Q: What is the starting design, and how does it sit on its target?

A: The target is a Rap1a immunity protein domain-containing protein from Agrobacterium vitis.

Target sequence: MRLFFFVVLTALTGTPASALTSAELLQSDQNYARGYLWGALNSYLLLVSPEANGDNEKARASRLKCLQNAKINDRIFHQAVIGYINLNPRALTEDAVGPMIRTLIEICER

Starting 71-residue minibinder: MSMFERFAKKMLSMSKEEAEGYFFGLGVDADDLIDAFVDAIDSGDDEDAAELLRQLFPEFKRFYSRNLARV

The two are predicted to dock like this:
């Protein structure tokens, strides 16, 4: 089973976009991490999910407006996500996009 | 301030590492323009970086417009 997974990951197509785990995010250069979170956030807010419907679009629009109203910039958002991960050690093995979205929900829906 | 001006102000403020992270997180498939932009940022060539943003902005805008239209 590990061999089949490993063979898939050695894809001959070069470098498919790899998910950055929360642990990898914490170990990376702070400028890189800040950029990554802002890019992922922009993609999330503008990208329609495959399971999307009107409710997903409304949720994204509401979250975008929340960040704009609160004047949350990339530096503040980066610190908020790092803080969330530090308070939730189970997040360390997740792709960082998960904790990022949960952080956004904590900011905007509390 | 216009949408392009806001986009450009943010993009031109980034360091090399920020830009690399940003495009990795964003996941847009425009590697040649992205690589050229990151190189321009790294070398401090603001005129090149700005010109590359003019080329990137239509690609960026088309990408998000298409995705929004899926709703």
């Amino acid at each position: 089973m590990r061999l089949f997974f490993f063979v898939v990951l050695t894809a001959l197509t070069g470098t498919p976009a790899s998910a950055l785990t929360s642990a990898e995010l914490l170990q990376s250069d702070q400028n890189y991490a800040r950029g990554y979170l802002w890019g992922a956030l922009n993609s999330y807010l503008l990208l329609v999910s495959p399971e999307a419907n009107g409710d997903n679009e409304k949720a994204r629009a509401s979250r975008l407006k929340c960040l704009q109203n609160a004047k949350i910039n990339d530096r503040i958002f980066h610190q908020a996500v790092i803080g969330y991960i530090n308070l939730n050690p189970r997040a360390l093995t997740e792709d960082a996009v998960g904790p990022m979205i949960r952080t956004l929900i904590e900011i905007c829906e509390r | 301030m216009s949408m392009f001006e806001r986009f450009a102000k943010k993009m031109l403020s980034m360091s090399k590492e920020e830009a690399e992270g940003y495009f990795f997180g964003l996941g847009v498939d425009a590697d040649d323009l992205i690589d050229a932009f990151v190189d321009a940022i790294d070398s401090g060539d603001d005129e090149d970086a700005a010109e590359l943003l003019r080329q990137l902005f239509p690609e960026f805008k088309r990408f998000y417009s298409r995705n929004l239209a899926r709703v």

All structures and outcomes here are computed, and none is measured. The binder's second helix lies along a target helix, with Tyr22 and Leu26 covering the target's Gly35 to Ser43. Binder Glu18 and Lys10 form salt bridges with target Arg34 and Asp74, respectively, while the binder's fourth helix reaches target Leu46 and Leu47.

Q: After changing the binder's glycine 21 to valine and arginine 70 to tyrosine, how well does it bind?

A: Probably far less well, and no reliable pose emerges. Gly21 lies close to target Tyr32, Gly35 and Tyr36, where a branched side chain may not fit. Arg70 only grazes target Ser49 and Pro50.

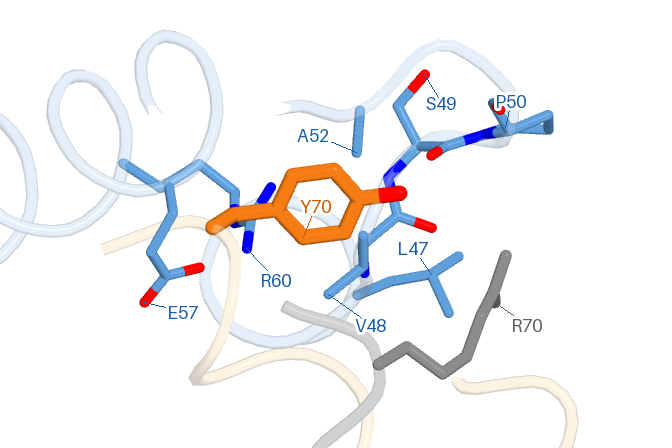
Arginine 70 to tyrosine near target Ser49 and Pro50, with the old side chain gray, the new one orange and target residues blue. Here and below, any dashes link polar atoms that lie close in one sampled model; the text follows the consensus of the predictions, so the two can differ.

Q: Summarise the effect of phenylalanine 63 to tyrosine with arginine 70 to tyrosine.

A: Enhanced binding is predicted, so this becomes the parent sequence. In a shifted pose, Tyr63 makes a backbone hydrogen bond with target Val48, and Tyr70 rests against target Gln68. Both positions previously made only glancing contact. With Tyr70 accommodated here, Val21 looks the likelier problem in the previous step.

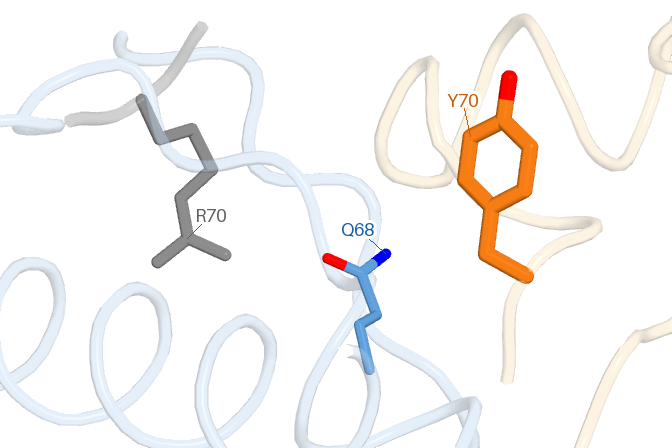
Arginine 70 to tyrosine beside target Gln68.

Q: Is phenylalanine 24 to proline with glycine 25 to alanine better or worse than the parent sequence?

A: Far worse, by prediction. Ala25 meets target Tyr36, Gly39 and Ala40, but Pro24 loses phenylalanine's contacts with target Ser18 and Tyr36. The binder shifts, and Tyr22 and Leu26 each lose a hydrogen bond. Proline may distort the helix, or alanine may crowd it.

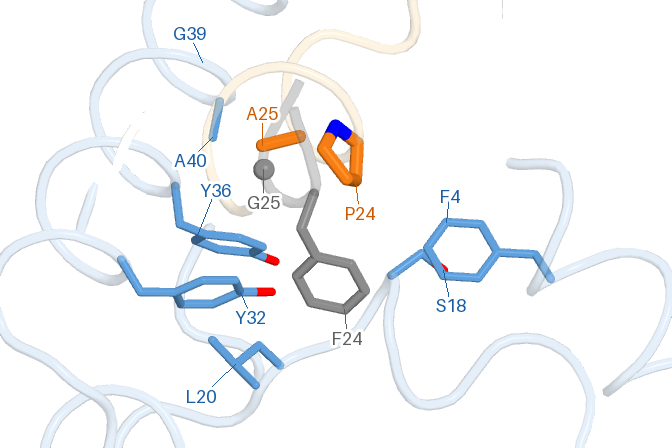
Phenylalanine 24 to proline and glycine 25 to alanine near target Ser18, Tyr36 and Gly39.

Q: Should we expect improvement from glycine 21 to valine with leucine 68 to tyrosine?

A: No, expect a steep decline, with no dependable pose. Replacing Leu68 may disturb its contact with target Leu46, but a second setback involving Val21 suggests that position has little room.

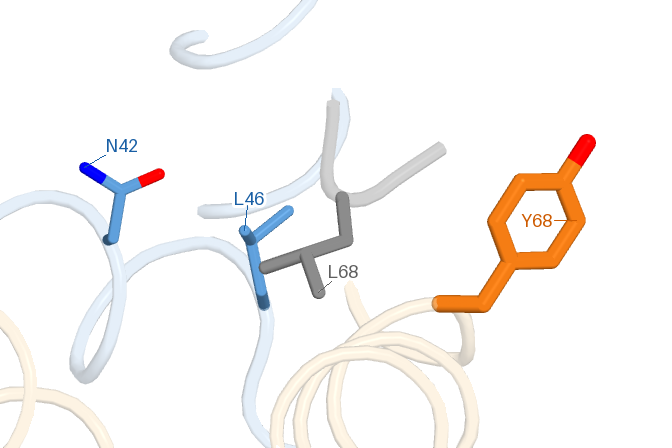
Leucine 68 to tyrosine near target Asn42 and Leu46.

Q: Would leucine 26 to lysine with tyrosine 64 to serine alter binding?

A: Yes, it is predicted to be much weaker, and the placement is uncertain. Leu26 covers target Gly39, Asn42 and Ser43, an uncharged patch probably ill suited to lysine. Tyr64 lies against target Ser43, Leu46 and Leu47, and its replacement could also matter.

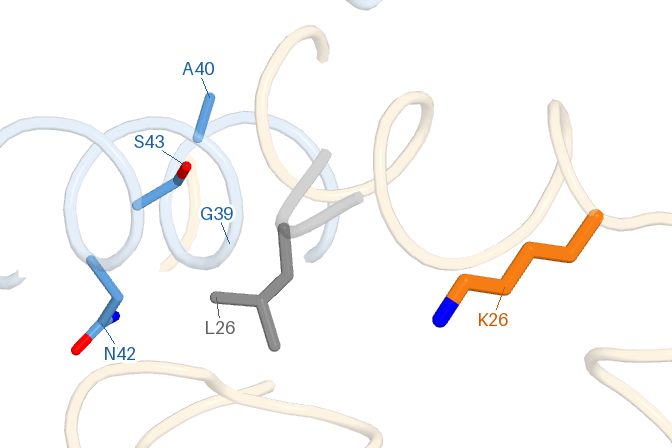
Leucine 26 to lysine near target Gly39, Asn42 and Ser43.

Q: How well does it bind after glutamate 20 to isoleucine and leucine 26 to isoleucine?

A: Probably about as well as before, and the parent sequence stays. Ile20 keeps the contact with target Tyr32. Ile26 still covers target Gly39 and Ser43, though without the Asn42 contact or the hydrogen bond to Ser43. Similar hydrophobic bulk seems sufficient.

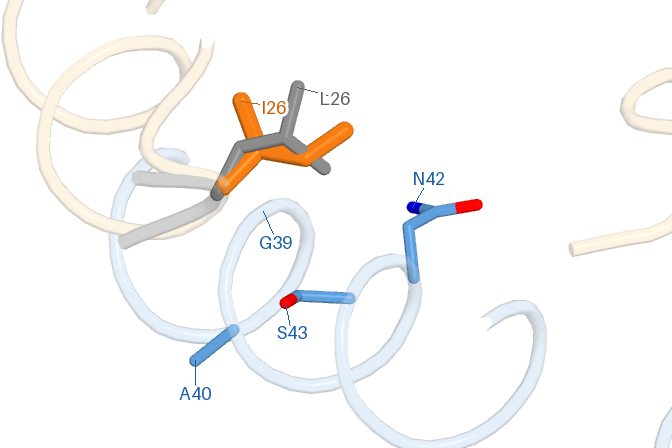
Leucine 26 to isoleucine near target Gly39 and Ser43.

Q: What follows from glutamate 17 to serine with glycine 25 to glutamate?

A: Sharply reduced predicted binding, without a trustworthy pose. Serine may not reach Glu17's partners, target Asp29, Asn31 and Tyr32. Glu25 would bring charge and bulk into the narrow space by target Tyr36, Gly39 and Ala40.

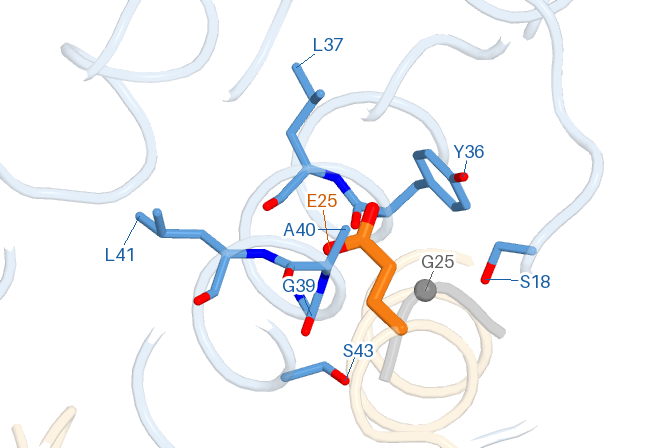
Glycine 25 to glutamate near target Tyr36, Gly39 and Ala40.

Q: Is leucine 26 to serine with serine 65 to isoleucine better or worse?

A: Much worse in the model, which cannot place the binder reliably. Serine probably leaves the patch around target Gly39 underfilled. Ser65 hydrogen-bonds to target Leu46 through the backbone, so isoleucine's effect there is unclear.

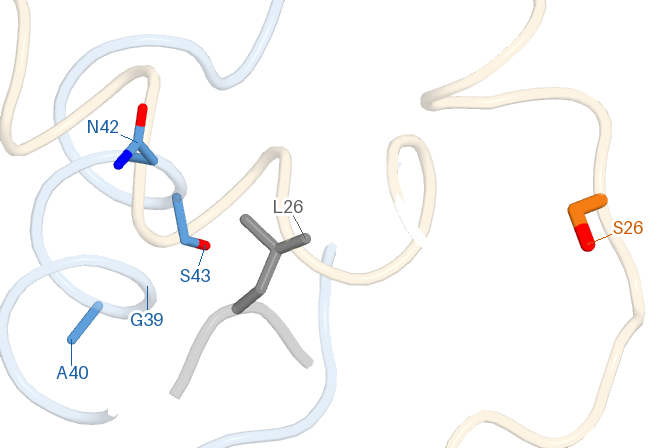
Leucine 26 to serine near target Gly39 and Ser43.

Q: Should lysine 10 to arginine with glycine 25 to tryptophan improve it?

A: No, expect a decline. Trp25 hydrogen-bonds to the backbone of target Tyr36 and reaches target Val97, but the pose moves and Leu26 loses its hold on target Gly39, Asn42 and Ser43. Arg10 also drops the salt bridge to target Asp74. The new contacts apparently cannot repay these losses.

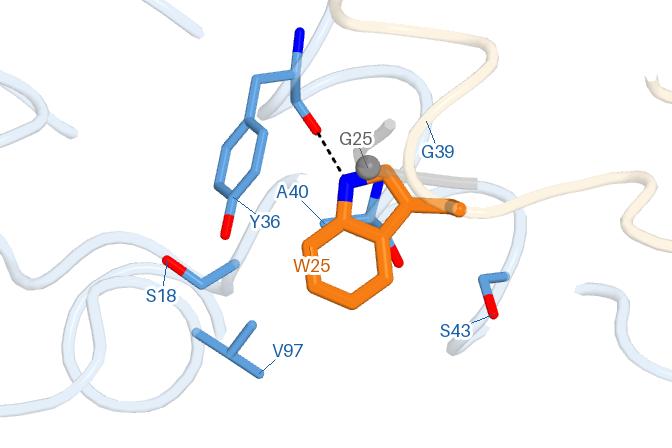
Glycine 25 to tryptophan among target Tyr36, Ala40 and Val97.

Q: Would tyrosine 64 to glutamine with tyrosine 70 to glutamate make a difference?

A: Essentially none is predicted, so neither is kept. Gln64 retains contact with target Leu46 and Leu47, and Glu70 trades packing for a backbone hydrogen bond to target Gln68. Tyr63 now meets target Leu47. Neither replaced ring appears essential.

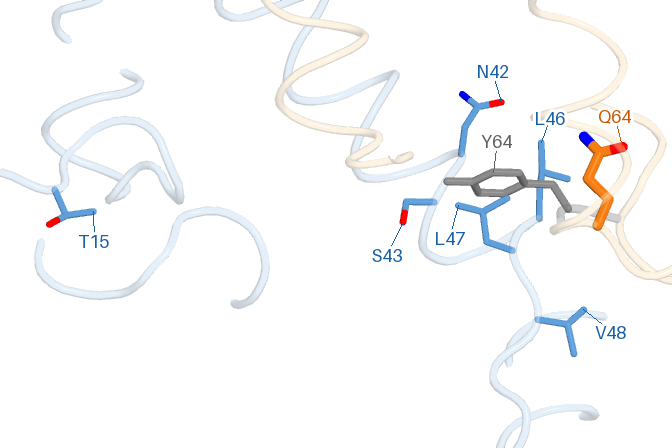
Tyrosine 64 to glutamine beside target Leu46 and Leu47.

Q: How does it bind after lysine 10 to proline and glutamate 20 to aspartate?

A: Probably far less well. Asp20 still meets target Tyr32 as the pose shifts, but Pro10 gives up the salt bridge with target Asp74 and may disrupt the binder's first helix.

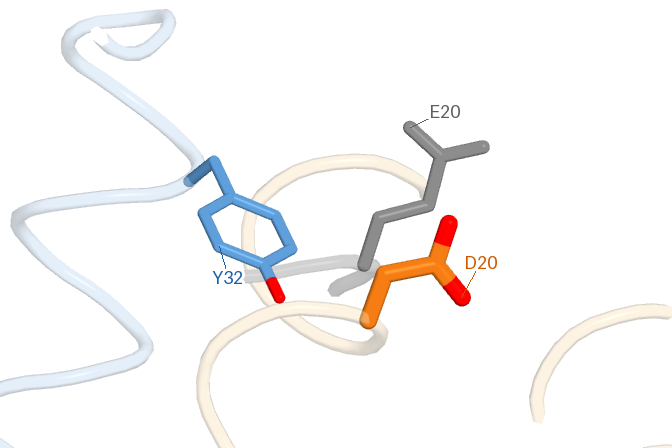
Glutamate 20 to aspartate beside target Tyr32.

Q: Summarise glycine 25 to leucine with tyrosine 70 to threonine.

A: Greatly reduced binding is predicted, with no convincing pose. Tyr70, which contacts target Gln68, has already proved replaceable, so Leu25 crowding target Tyr36 and Gly39 is the likelier cause.

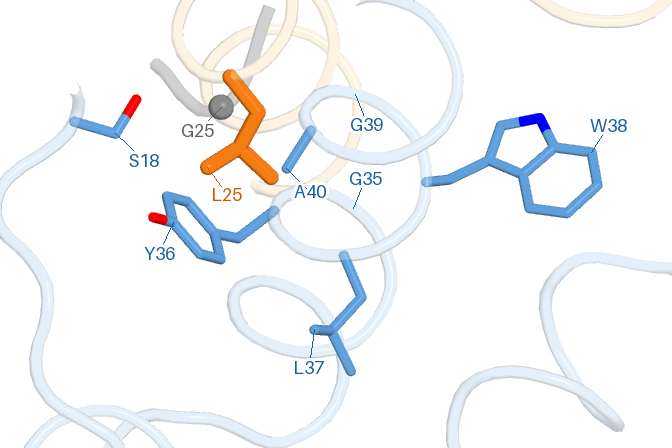
Glycine 25 to leucine near target Tyr36 and Gly39.

Q: Does glutamate 18 to glutamine with leucine 26 to glycine bind better or worse?

A: Far worse, as modelled, and the pose is unresolved. Neutral glutamine cannot keep the salt bridge with target Arg34, and glycine removes the side chain covering target Gly39. Either loss could be responsible.

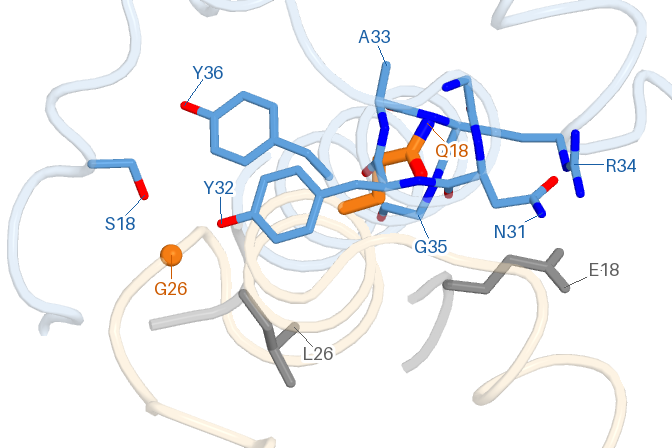
Leucine 26 to glycine and glutamate 18 to glutamine, with target Asn31, Arg34 and Gly35.

Q: Should we expect a gain from serine 15 to asparagine with glutamate 20 to leucine?

A: No, expect no meaningful change, so the parent sequence stands. Asn15 makes fuller contact with target Asn31, and Leu20 stays against target Tyr32. The pose shifts, bringing Glu17 near the similarly charged target Asp29, which may offset any gain.

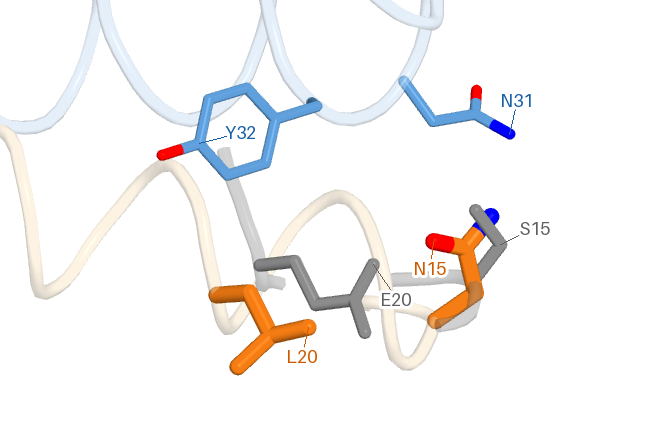
Glutamate 20 to leucine and serine 15 to asparagine beside target Asn31 and Tyr32.

Q: Would tyrosine 22 to aspartate with phenylalanine 24 to leucine bind differently?

A: Yes, far more weakly by prediction, with no settled placement. Tyr22 spreads over target Gly35, Trp38, Gly39 and Asn42, which a short, charged aspartate probably cannot cover. Leu24 also removes the ring beside target Tyr36.

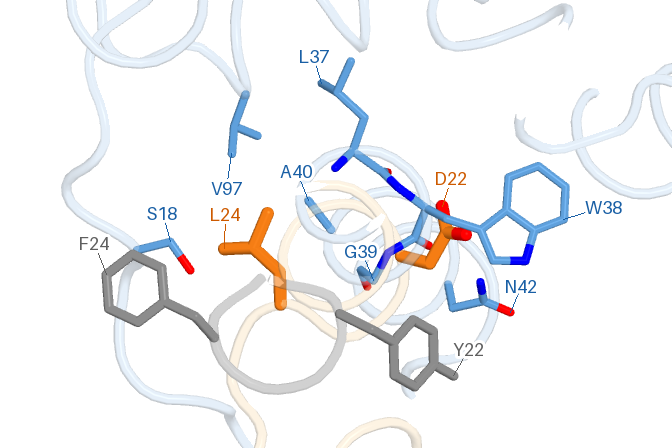
Tyrosine 22 to aspartate and phenylalanine 24 to leucine near target Ser18, Trp38 and Gly39.

Q: How well does it bind after leucine 26 to asparagine and tyrosine 64 to glutamine?

A: Probably much less well, and no credible pose appears. Gln64 was tolerated earlier, which points to polar Asn26 being a poor substitute for leucine against target Gly39.

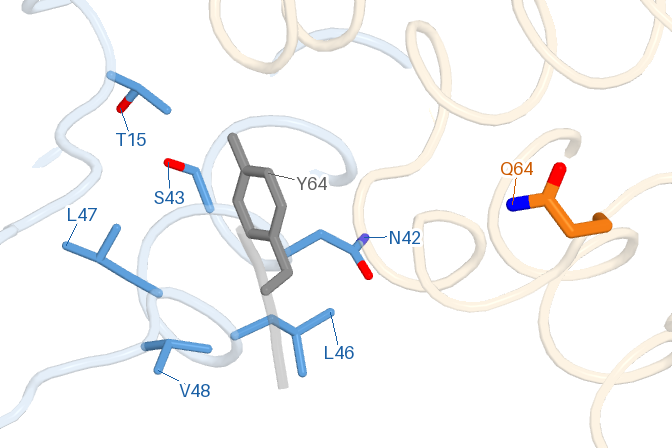
Tyrosine 64 to glutamine near target Ser43, Leu46 and Leu47.

Q: What is the consequence of tyrosine 22 to phenylalanine with glycine 25 to leucine?

A: Severely reduced predicted binding. The binder adopts a different pose, with Phe22 leaving target Gly35 and Trp38 for Ser43 and Leu46, and Leu25 finding no lasting contact. Leucine may again be hard to accommodate, though the lost hydroxyl could contribute.

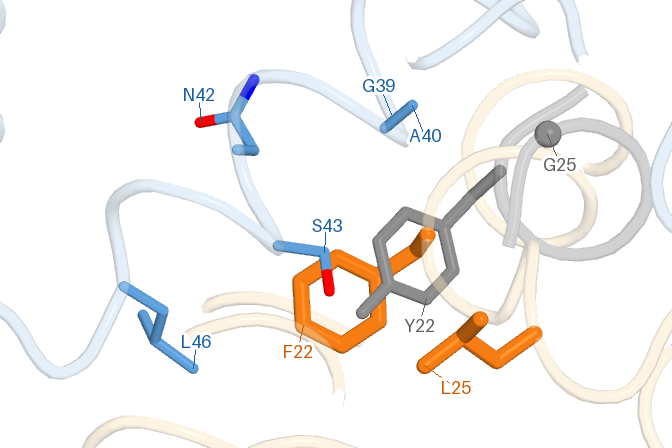
Tyrosine 22 to phenylalanine and glycine 25 to leucine, with target Gly39, Ser43 and Leu46.

Q: Is phenylalanine 24 to arginine with tyrosine 64 to alanine better or worse?

A: Better, by prediction, and it becomes the parent sequence. Arg24 leaves target Ser18 and Tyr36 and only brushes Tyr32, while Ala64 keeps target Ser43 and Leu47. As the pose shifts, Leu26 gains target Tyr36 and Ala40 but loses Asn42, and Phe60 reaches target Gly39. Tyr22 and Leu26 each lose a backbone hydrogen bond. Removing two rings may let the helices settle more snugly, but neither change can be credited alone.

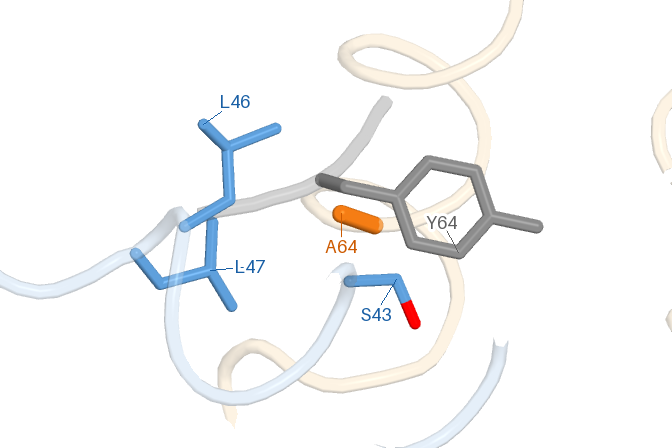
Tyrosine 64 to alanine near target Ser43, Leu46 and Leu47.

Q: Should glutamate 18 to tyrosine with tyrosine 63 to serine improve it?

A: No, expect a large decline. Tyr18 hydrogen-bonds to target Asp74 but forfeits the salt bridge to target Arg34, and Ser63 loses the contact with target Ser43. In the shifted pose, Tyr22's hydrogen bond to target Asn42 goes, as do Leu26's contacts with target Tyr36 and Ala40.

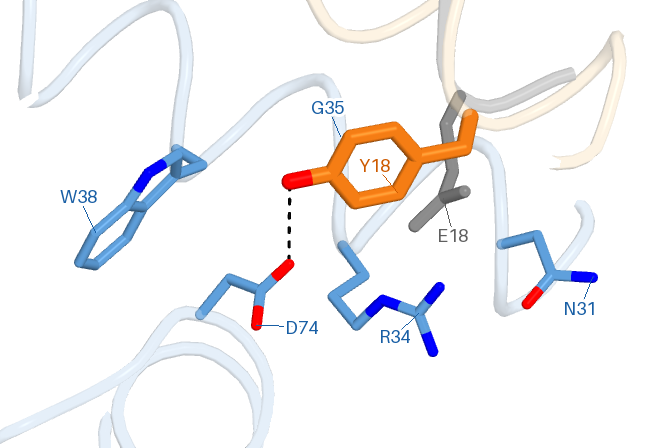
Glutamate 18 to tyrosine near target Arg34 and Asp74.

Q: Which design is best overall?

A: The one carrying phenylalanine 63 to tyrosine, arginine 70 to tyrosine, phenylalanine 24 to arginine and tyrosine 64 to alanine. It is predicted to bind far better than the start, with a confidently modelled interface.

Final sequence: MSMFERFAKKMLSMSKEEAEGYFRGLGVDADDLIDAFVDAIDSGDDEDAAELLRQLFPEFKRYASRNLAYV

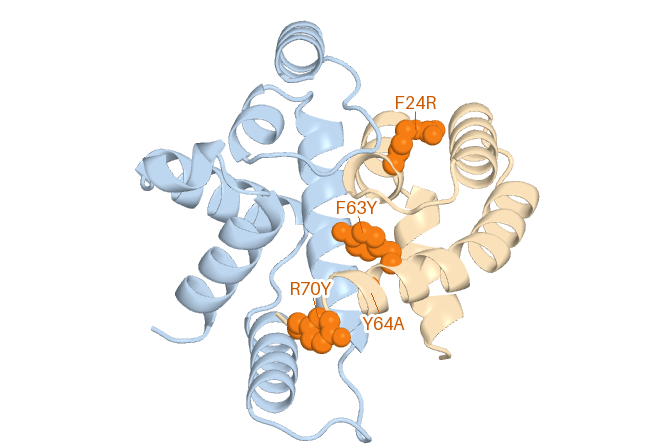
The final complex, with the target pale blue, the binder pale orange and side chains differing from the start as orange spheres.

Q: What does this target want from a binder?

A: The predictions favor close packing over the target's Gly35 and Gly39, whose lack of side chains leaves a shallow surface. On the binder, that suggests glycine at 21 and 25, tyrosine at 22 to cover target Trp38 and hydrogen-bond to Asn42, and leucine or isoleucine at 26. They also favor Glu18 paired with target Arg34.

From the fourth helix, Phe57, Phe60, Tyr63 and the small Ala64 cover the target's Gly39 to Leu47, while the binder's tail reaches target Tyr44, Arg60 and Ile101. Binder positions 20 and 70 appear more tolerant.

Every change was tested in a pair, so single causes remain inferences. Still, the predictions argue against side chains at 21 or 25, polar or tiny residues at 26, losing the charge at 18, and proline within the binder's helices.